Point mutations in a minibinder against UPF0102 protein mma_0204

The target was UPF0102 protein mma_0204 from Janthinobacterium sp.

Target sequence: MRLPAFLRPRTAKQLAGQAGEDQALIYLQQQGLQLLERNFRCKGGEIDLLMQDGKALVFVEVRMRSEKKFGGAAASIGTAKQKRLIIAAQIYLQRYSMPPPCRFDVIAFDDKEMTWLKNAIEA

Starting binder sequence: METEEERERRRYRVRQFRFMFRLVVKNFPAFSPEDQLEFLYLNRKDMRRLLRNPEAYEEFVAPLSEREREVFEKQLEIFKEQGLAEPDDDD

Folding the sequences together gives this model.
């Protein structure tokens, strides 16, 4: 009998991505942020980590590697990825009658180095 | 006539909507038509508030650069052409 998909081992790529996301979460929690939700998905978008920092909602994108992108992981959040994160955030915010303050952060991994970029998505 | 509390809530909503607008203003012209419409639909209540209240509209546009205003005017054009200016049951 073949195991259901949710019981099968994940691929090495999936495990590496989750390990980086787990590391980012632990780091952000050590900085005083509270986790609200992981891996929020909707039509047109997704949010890796949704955190609370005081009164602010923090929408976090975790980038594992970006050598194929201009300027490394930190500089590589592009138009398509930015759009998906913003759409997902707007959908999430509909649950509030008065939307709280919010910001968009990036946790970027280049090899073993992790960088936290606050307010990484600005006009 | 607007109460003081209503005015403060209006100003906050205008600032929050302008923040969200500014996040996409550079890239919005490059969105596909489908993504442009999705963004405008998600923001329809804020857009309608601006259209119904001249003071809110002026507060929203006053800090915008010429380039930002051009993008916003394109957004309004699409918003009206797609029939989003009229409220529906989801409002």
């Amino acid at each position: 009998m073949r195991l259901p998909a949710f019981l099968r081992p994940r691929t090495a790529k999936q495990l590496a991505g989750q390990a980086g996301e787990d590391q980012a979460l632990i780091y952000l929690q050590q900085q005083g942020l509270q986790l609200l939700e992981r891996n929020f998905r909707c039509k047109g978008g997704e949010i890796d980590l949704l955190m609370q920092d005081g009164k602010a909602l923090v929408f976090v994108e975790v980038r594992m590697r970006s050598e194929k992108k201009f300027g490394g992981a930190a500089a590589s959040i592009g138009t398509a990825k930015q759009k998906r994160l913003i759409i997902a955030a707007q959908i999430y915010l509909q649950r509030y009658s008065m939307p709280p303050p919010c910001r968009f952060d990036v946790i970027a991994f280049d090899d073993k180095e992790m960088t936290w970029l606050k307010n990484a998505i600005e006009a | 006539m607007e109460t003081e509390e209503e005015r403060e809530r209006r100003r906050y909503r205008v600032r929050q909507f302008r923040f969200m607008f500014r996040l996409v203003v550079k890239n919005f012209p490059a969105f596909s038509p489908e993504d442009q419409l999705e963004f405008l639909y998600l923001n329809r209540k804020d857009m309608r508030r601006l259209l119904r209240n001249p003071e809110a509209y002026e507060e929203f546009v006053a800090p915008l650069s010429e380039r930002e205003r051009e993008v916003f005017e394109k957004q309004l054009e699409i918003f009206k052409e797609q029939g989003l200016a009229e409220p529906d049951d989801d409002d």

All structures and outcomes described here were predicted by computation, and none was measured in an experiment.

1. The M20Q mutant was expected to be a much weaker binder than the starting design, the first running best. Binder Met20, on helix 1, had rested against target Gln90, and with glutamine no reliable binding pose emerged. A polar amide probably suited this spot less well than a hydrophobic side chain.

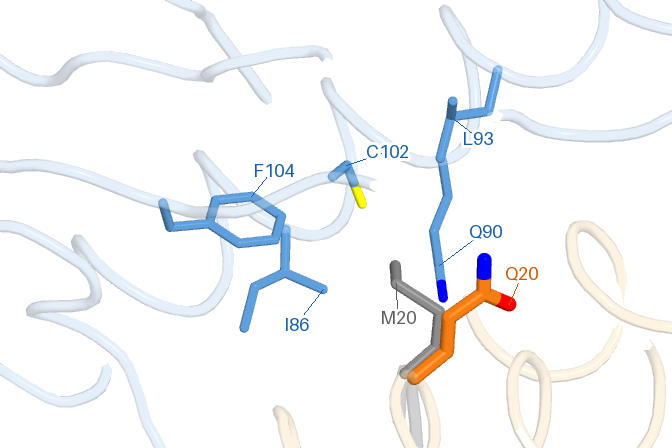
M20Q laid onto the earlier design's pose, with the old side chain gray, the new one orange, and target Ile86, Gln90, Leu93, Cys102 and Phe104 blue. Dashes in these pictures mark polar contacts in a single prediction; the discussion ignores those that don't recur across predictions.

2. With R13N, the expectation was a much weaker binder. Arg13, on the binder's first helix, had hydrogen-bonded to the backbone of target Ser97 and lain against target Met98. The mutant could not be placed with confidence, perhaps because asparagine was too short to do either job.

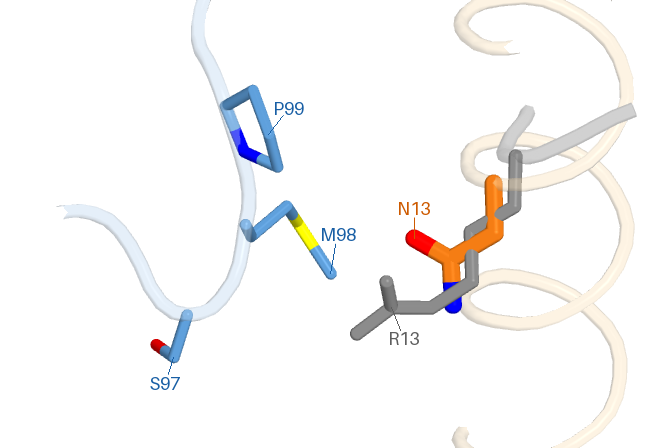
R13N beside target Ser97, Met98 and Pro99.

3. R13Y was expected to give a weaker binder. Tyrosine kept no stable contact where arginine had engaged target Ser97 and Met98, suggesting that a rigid ring could not follow the same path. Binder Phe19 and Leu23 picked up target Ala123, apparently without making up the loss.

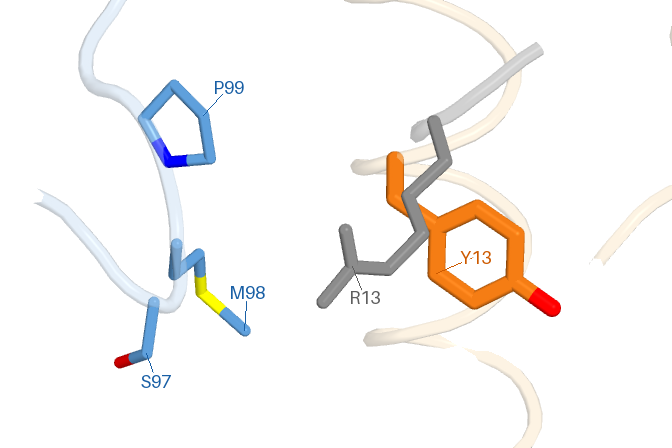
R13Y with target Ser97, Met98 and Pro99.

4. Q16E produced what was expected to be a much weaker binder. Gln16, on binder helix 1, had hydrogen-bonded to the backbone of target Pro100, and the mutant had no dependable pose. A proline backbone offers only an acceptor, so the likely fault was that glutamate could not donate a hydrogen bond.

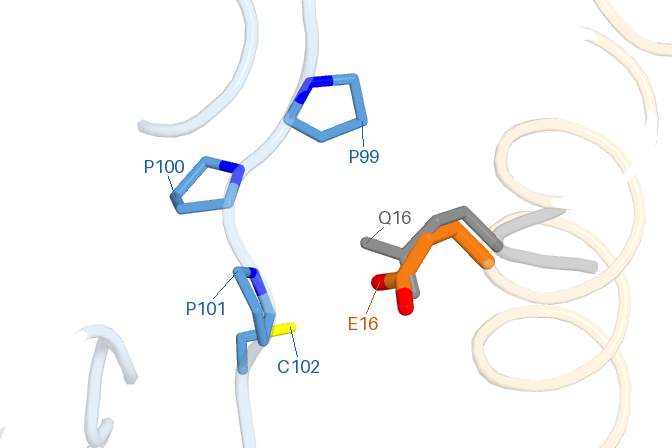
Q16E near target Pro99, Pro100, Pro101 and Cys102.

5. The Y12I mutant was expected to be a weaker binder. On helix 1, binder Tyr12 had covered target Met98 and Pro99 and hydrogen-bonded to the Pro99 backbone. Isoleucine kept only Met98, which binder Arg13 no longer touched. A shorter side chain without a hydroxyl seemed a poor match for this target loop.

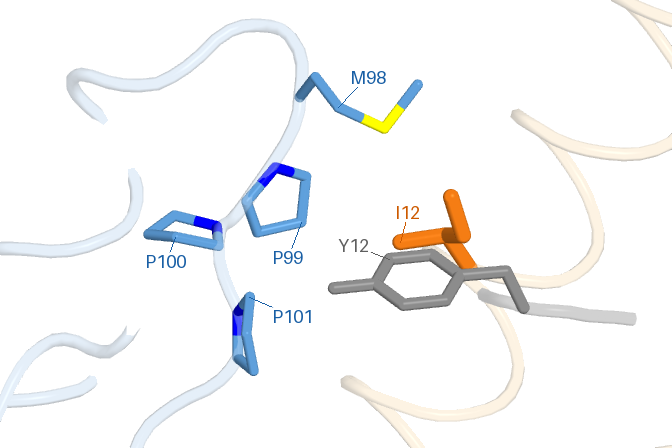
Y12I alongside the target loop from Met98 to Pro101.

6. A much weaker binder was expected from Q16V. Valine touched target Pro99 but gave up glutamine's hydrogen bond to the target Pro100 backbone. Taken with the glutamate result, this suggested that the position needed a donor, for which hydrophobic contact was no substitute.

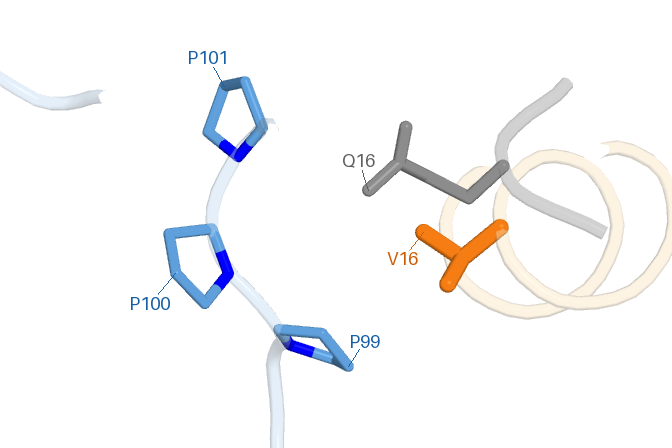
Q16V next to target Pro99, Pro100 and Pro101.

7. M20V was expected to make a much weaker binder. Where methionine had met target Gln90, valine left the complex without a convincing pose. Hydrophobicity alone was apparently insufficient: valine has less reach, and its branched side chain is less comfortable in a helix.

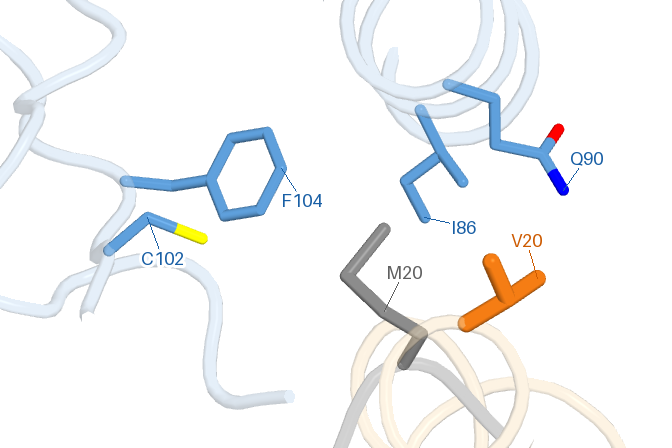
M20V among target Ile86, Gln90, Cys102 and Phe104.

8. The D35E mutant was expected to be a much stronger binder and became the running best. On binder helix 2, Glu35 preserved aspartate's packing and salt bridge with target Lys83 and also reached target Ile87. The extra methylene probably allowed both charge pairing and hydrophobic contact. Elsewhere, binder Lys26 gained a hydrogen bond to the target Glu122 backbone, and binder Gln16 and Leu23 met target Pro99 and Ala123, respectively, although binder Val24 and Leu42 left target Ile86 and Ile91.

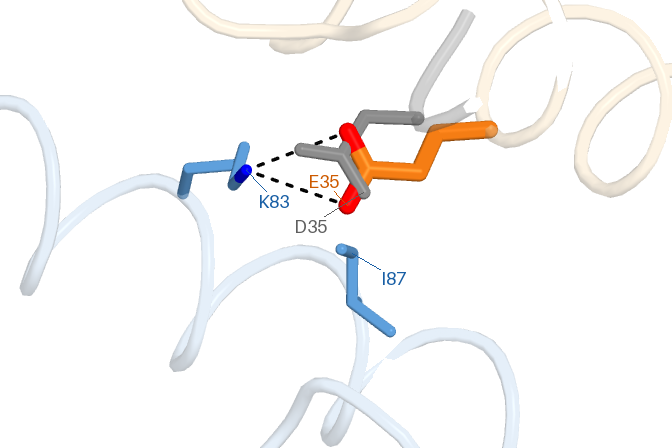
D35E with target Lys83 and Ile87.

9. Y12F, made with Glu35 in place, was expected to be a much weaker binder than the running best. The mutation removed only the hydroxyl that had apparently bonded to the target Pro99 backbone, yet no trustworthy pose remained. Together with the isoleucine mutant, this pointed to the hydrogen bond as an important part of tyrosine's contribution.

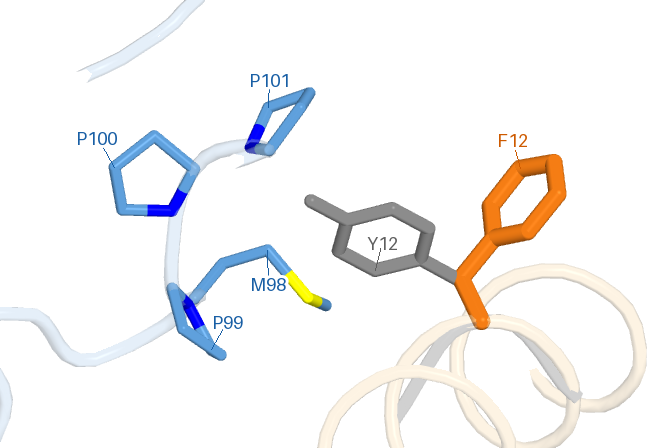
Y12F laid onto the earlier design's pose, beside target Met98 through Pro101.

10. For K26I, the prediction was a much weaker binder. Lys26, on binder helix 1, had bonded to the backbone of target Glu122 and leaned on target Ala123, whereas isoleucine held no lasting contact. Binder Asn27 also lost its hydrogen bond to target Gln82. Reaching the target's C-terminal end probably required a long side chain with a donor at its tip.

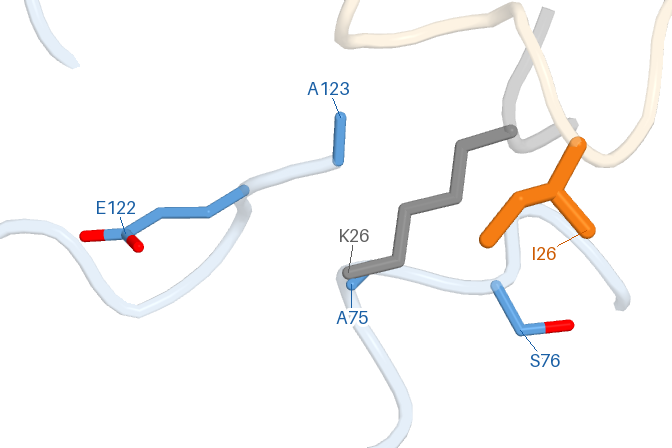
K26I near target Ala75, Ser76, Glu122 and Ala123.

11. F19K was expected to bind about as well as the running best and was not carried forward. Phe19, on binder helix 1, had sat against target Cys102 and Phe104, while lysine made no persistent contact. That packing seemed dispensable, though the contacts did not explain why.

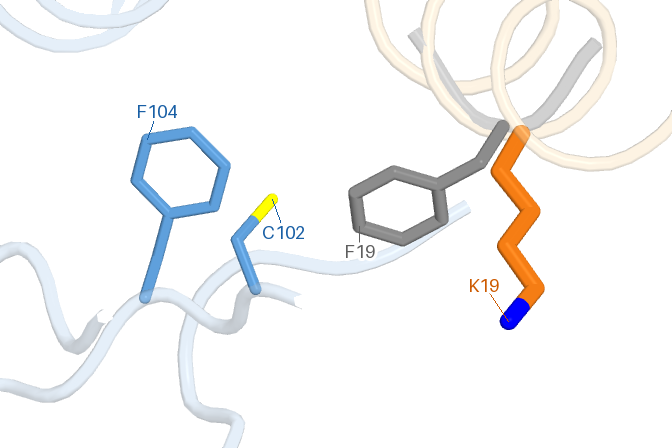
F19K with target Cys102 and Phe104.

12. The D46N mutant was expected to be a much weaker binder. Neither side chain at this position on binder helix 2 engaged the target consistently, so direct contacts did not explain the result. Removing the charge may have acted indirectly, since binder Tyr12 lost its packing against target Pro99 and binder Lys26 lost its bond to target Glu122.

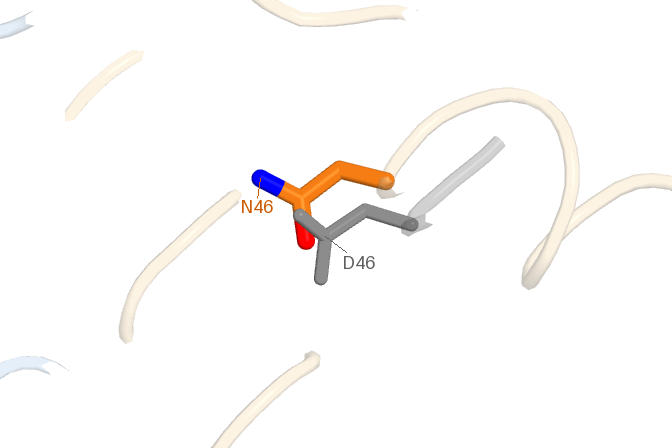
D46N, with no target residue close enough to be drawn.

13. E38L was expected to yield a stronger binder, and it joined D35E in the running best. Glu38, on binder helix 2, had made no stable contact, and leucine only grazed target Ile87 and Ile91. A nonpolar residue plausibly suited that hydrophobic patch better than a carboxylate. The backbone of binder Leu42 also gained a hydrogen bond to target Gln94, which may have contributed.

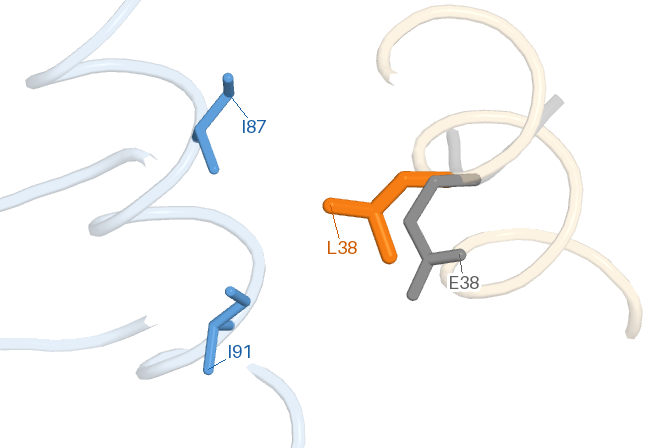
E38L beside target Ile87 and Ile91.

14. With R13M, the design was expected to be a weaker binder. Methionine lay against target Met98 and Pro99 but lacked arginine's bond to the target Ser97 backbone, and binder Gln16 slipped off target Pro99. Like the asparagine and tyrosine mutants, this suggested a need for both flexible reach and a hydrogen-bond donor.

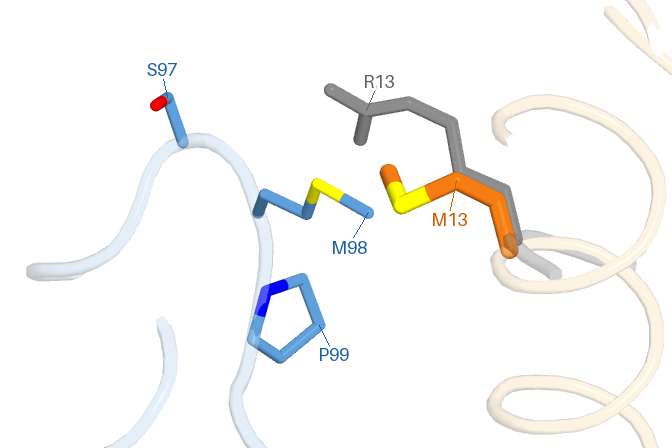
R13M alongside target Ser97, Met98 and Pro99.

15. G83F left predicted binding essentially unchanged and was not kept. This binder loop position had no regular contact with the target as either glycine or phenylalanine, so the added ring presumably had nothing to engage.

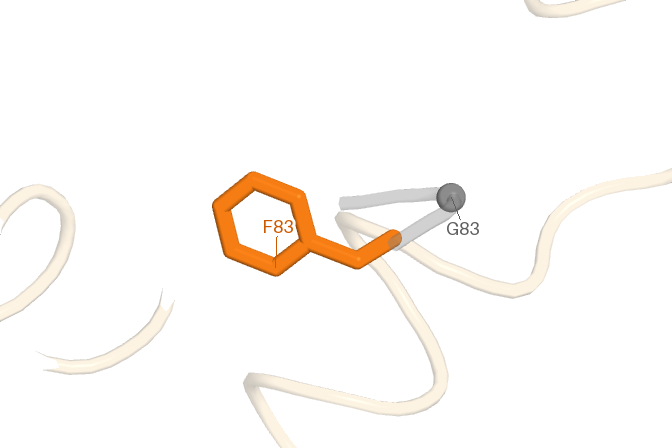
G83F, with no target residue near enough to show.

16. The M20F mutant was expected to be a stronger binder and became the running best. Methionine had contacted target Gln90, while phenylalanine kept that contact and added target Ala89, Leu93, Cys102 and Phe104. The ring appeared to fill a largely hydrophobic space between the target's helix and strand, consistent with the poor predictions for polar glutamine and small valine. Binder Tyr12 also gained a hydrogen bond to the target Pro100 backbone.

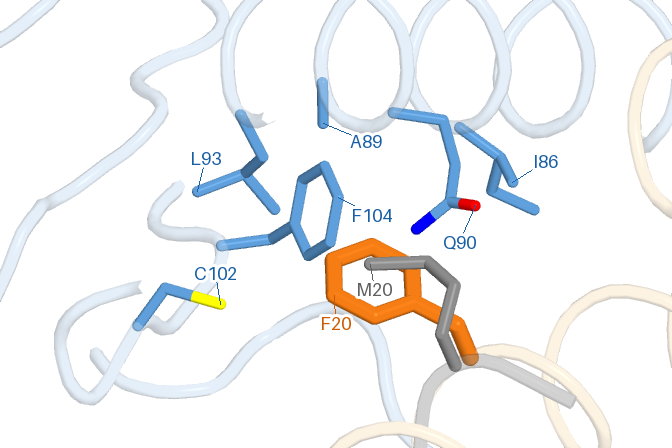
M20F among target Ile86, Ala89, Gln90, Leu93, Cys102 and Phe104.

The best design overall combined D35E, E38L and M20F. It was expected to be a much stronger binder than the starting design, and its interface was predicted with confidence.

Final binder sequence: METEEERERRRYRVRQFRFFFRLVVKNFPAFSPEEQLLFLYLNRKDMRRLLRNPEAYEEFVAPLSEREREVFEKQLEIFKEQGLAEPDDDD

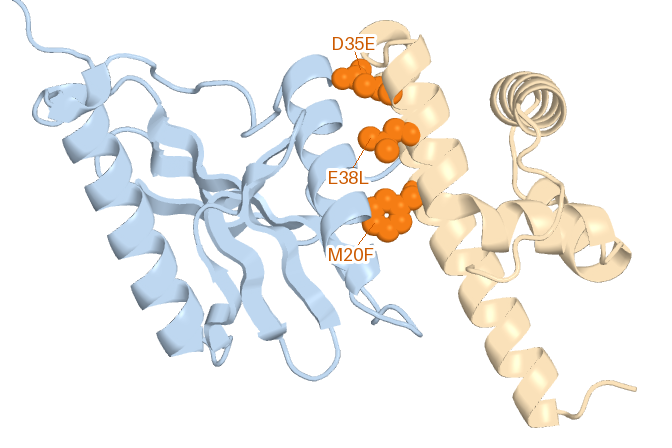
The whole final complex, with the target pale blue, the binder pale orange, and the mutated binder side chains Phe20, Glu35 and Leu38 as orange spheres.

Against this target, the predictions favored hydrogen-bond donors on binder helix 1 that could reach exposed backbone: Tyr12, Arg13 and Gln16 for the target loop from Ser97 to Pro100, and Lys26 for target Glu122. Between them, they favored a large hydrophobic ring at binder position 20, while the ring at neighboring position 19 seemed optional. Binder Leu23 lay against target Ile86, Phe104 and the C-terminal residues, though it was never varied.

On binder helix 2, the predictions preferred glutamate at position 35, long enough to meet both target Lys83 and Ile87, and leucine at position 38 beside target Ile87 and Ile91. They disfavored replacing the helix 1 donors, even with similar shapes, putting a small or polar residue at binder position 20, and neutralizing binder Asp46, despite its lack of direct contact.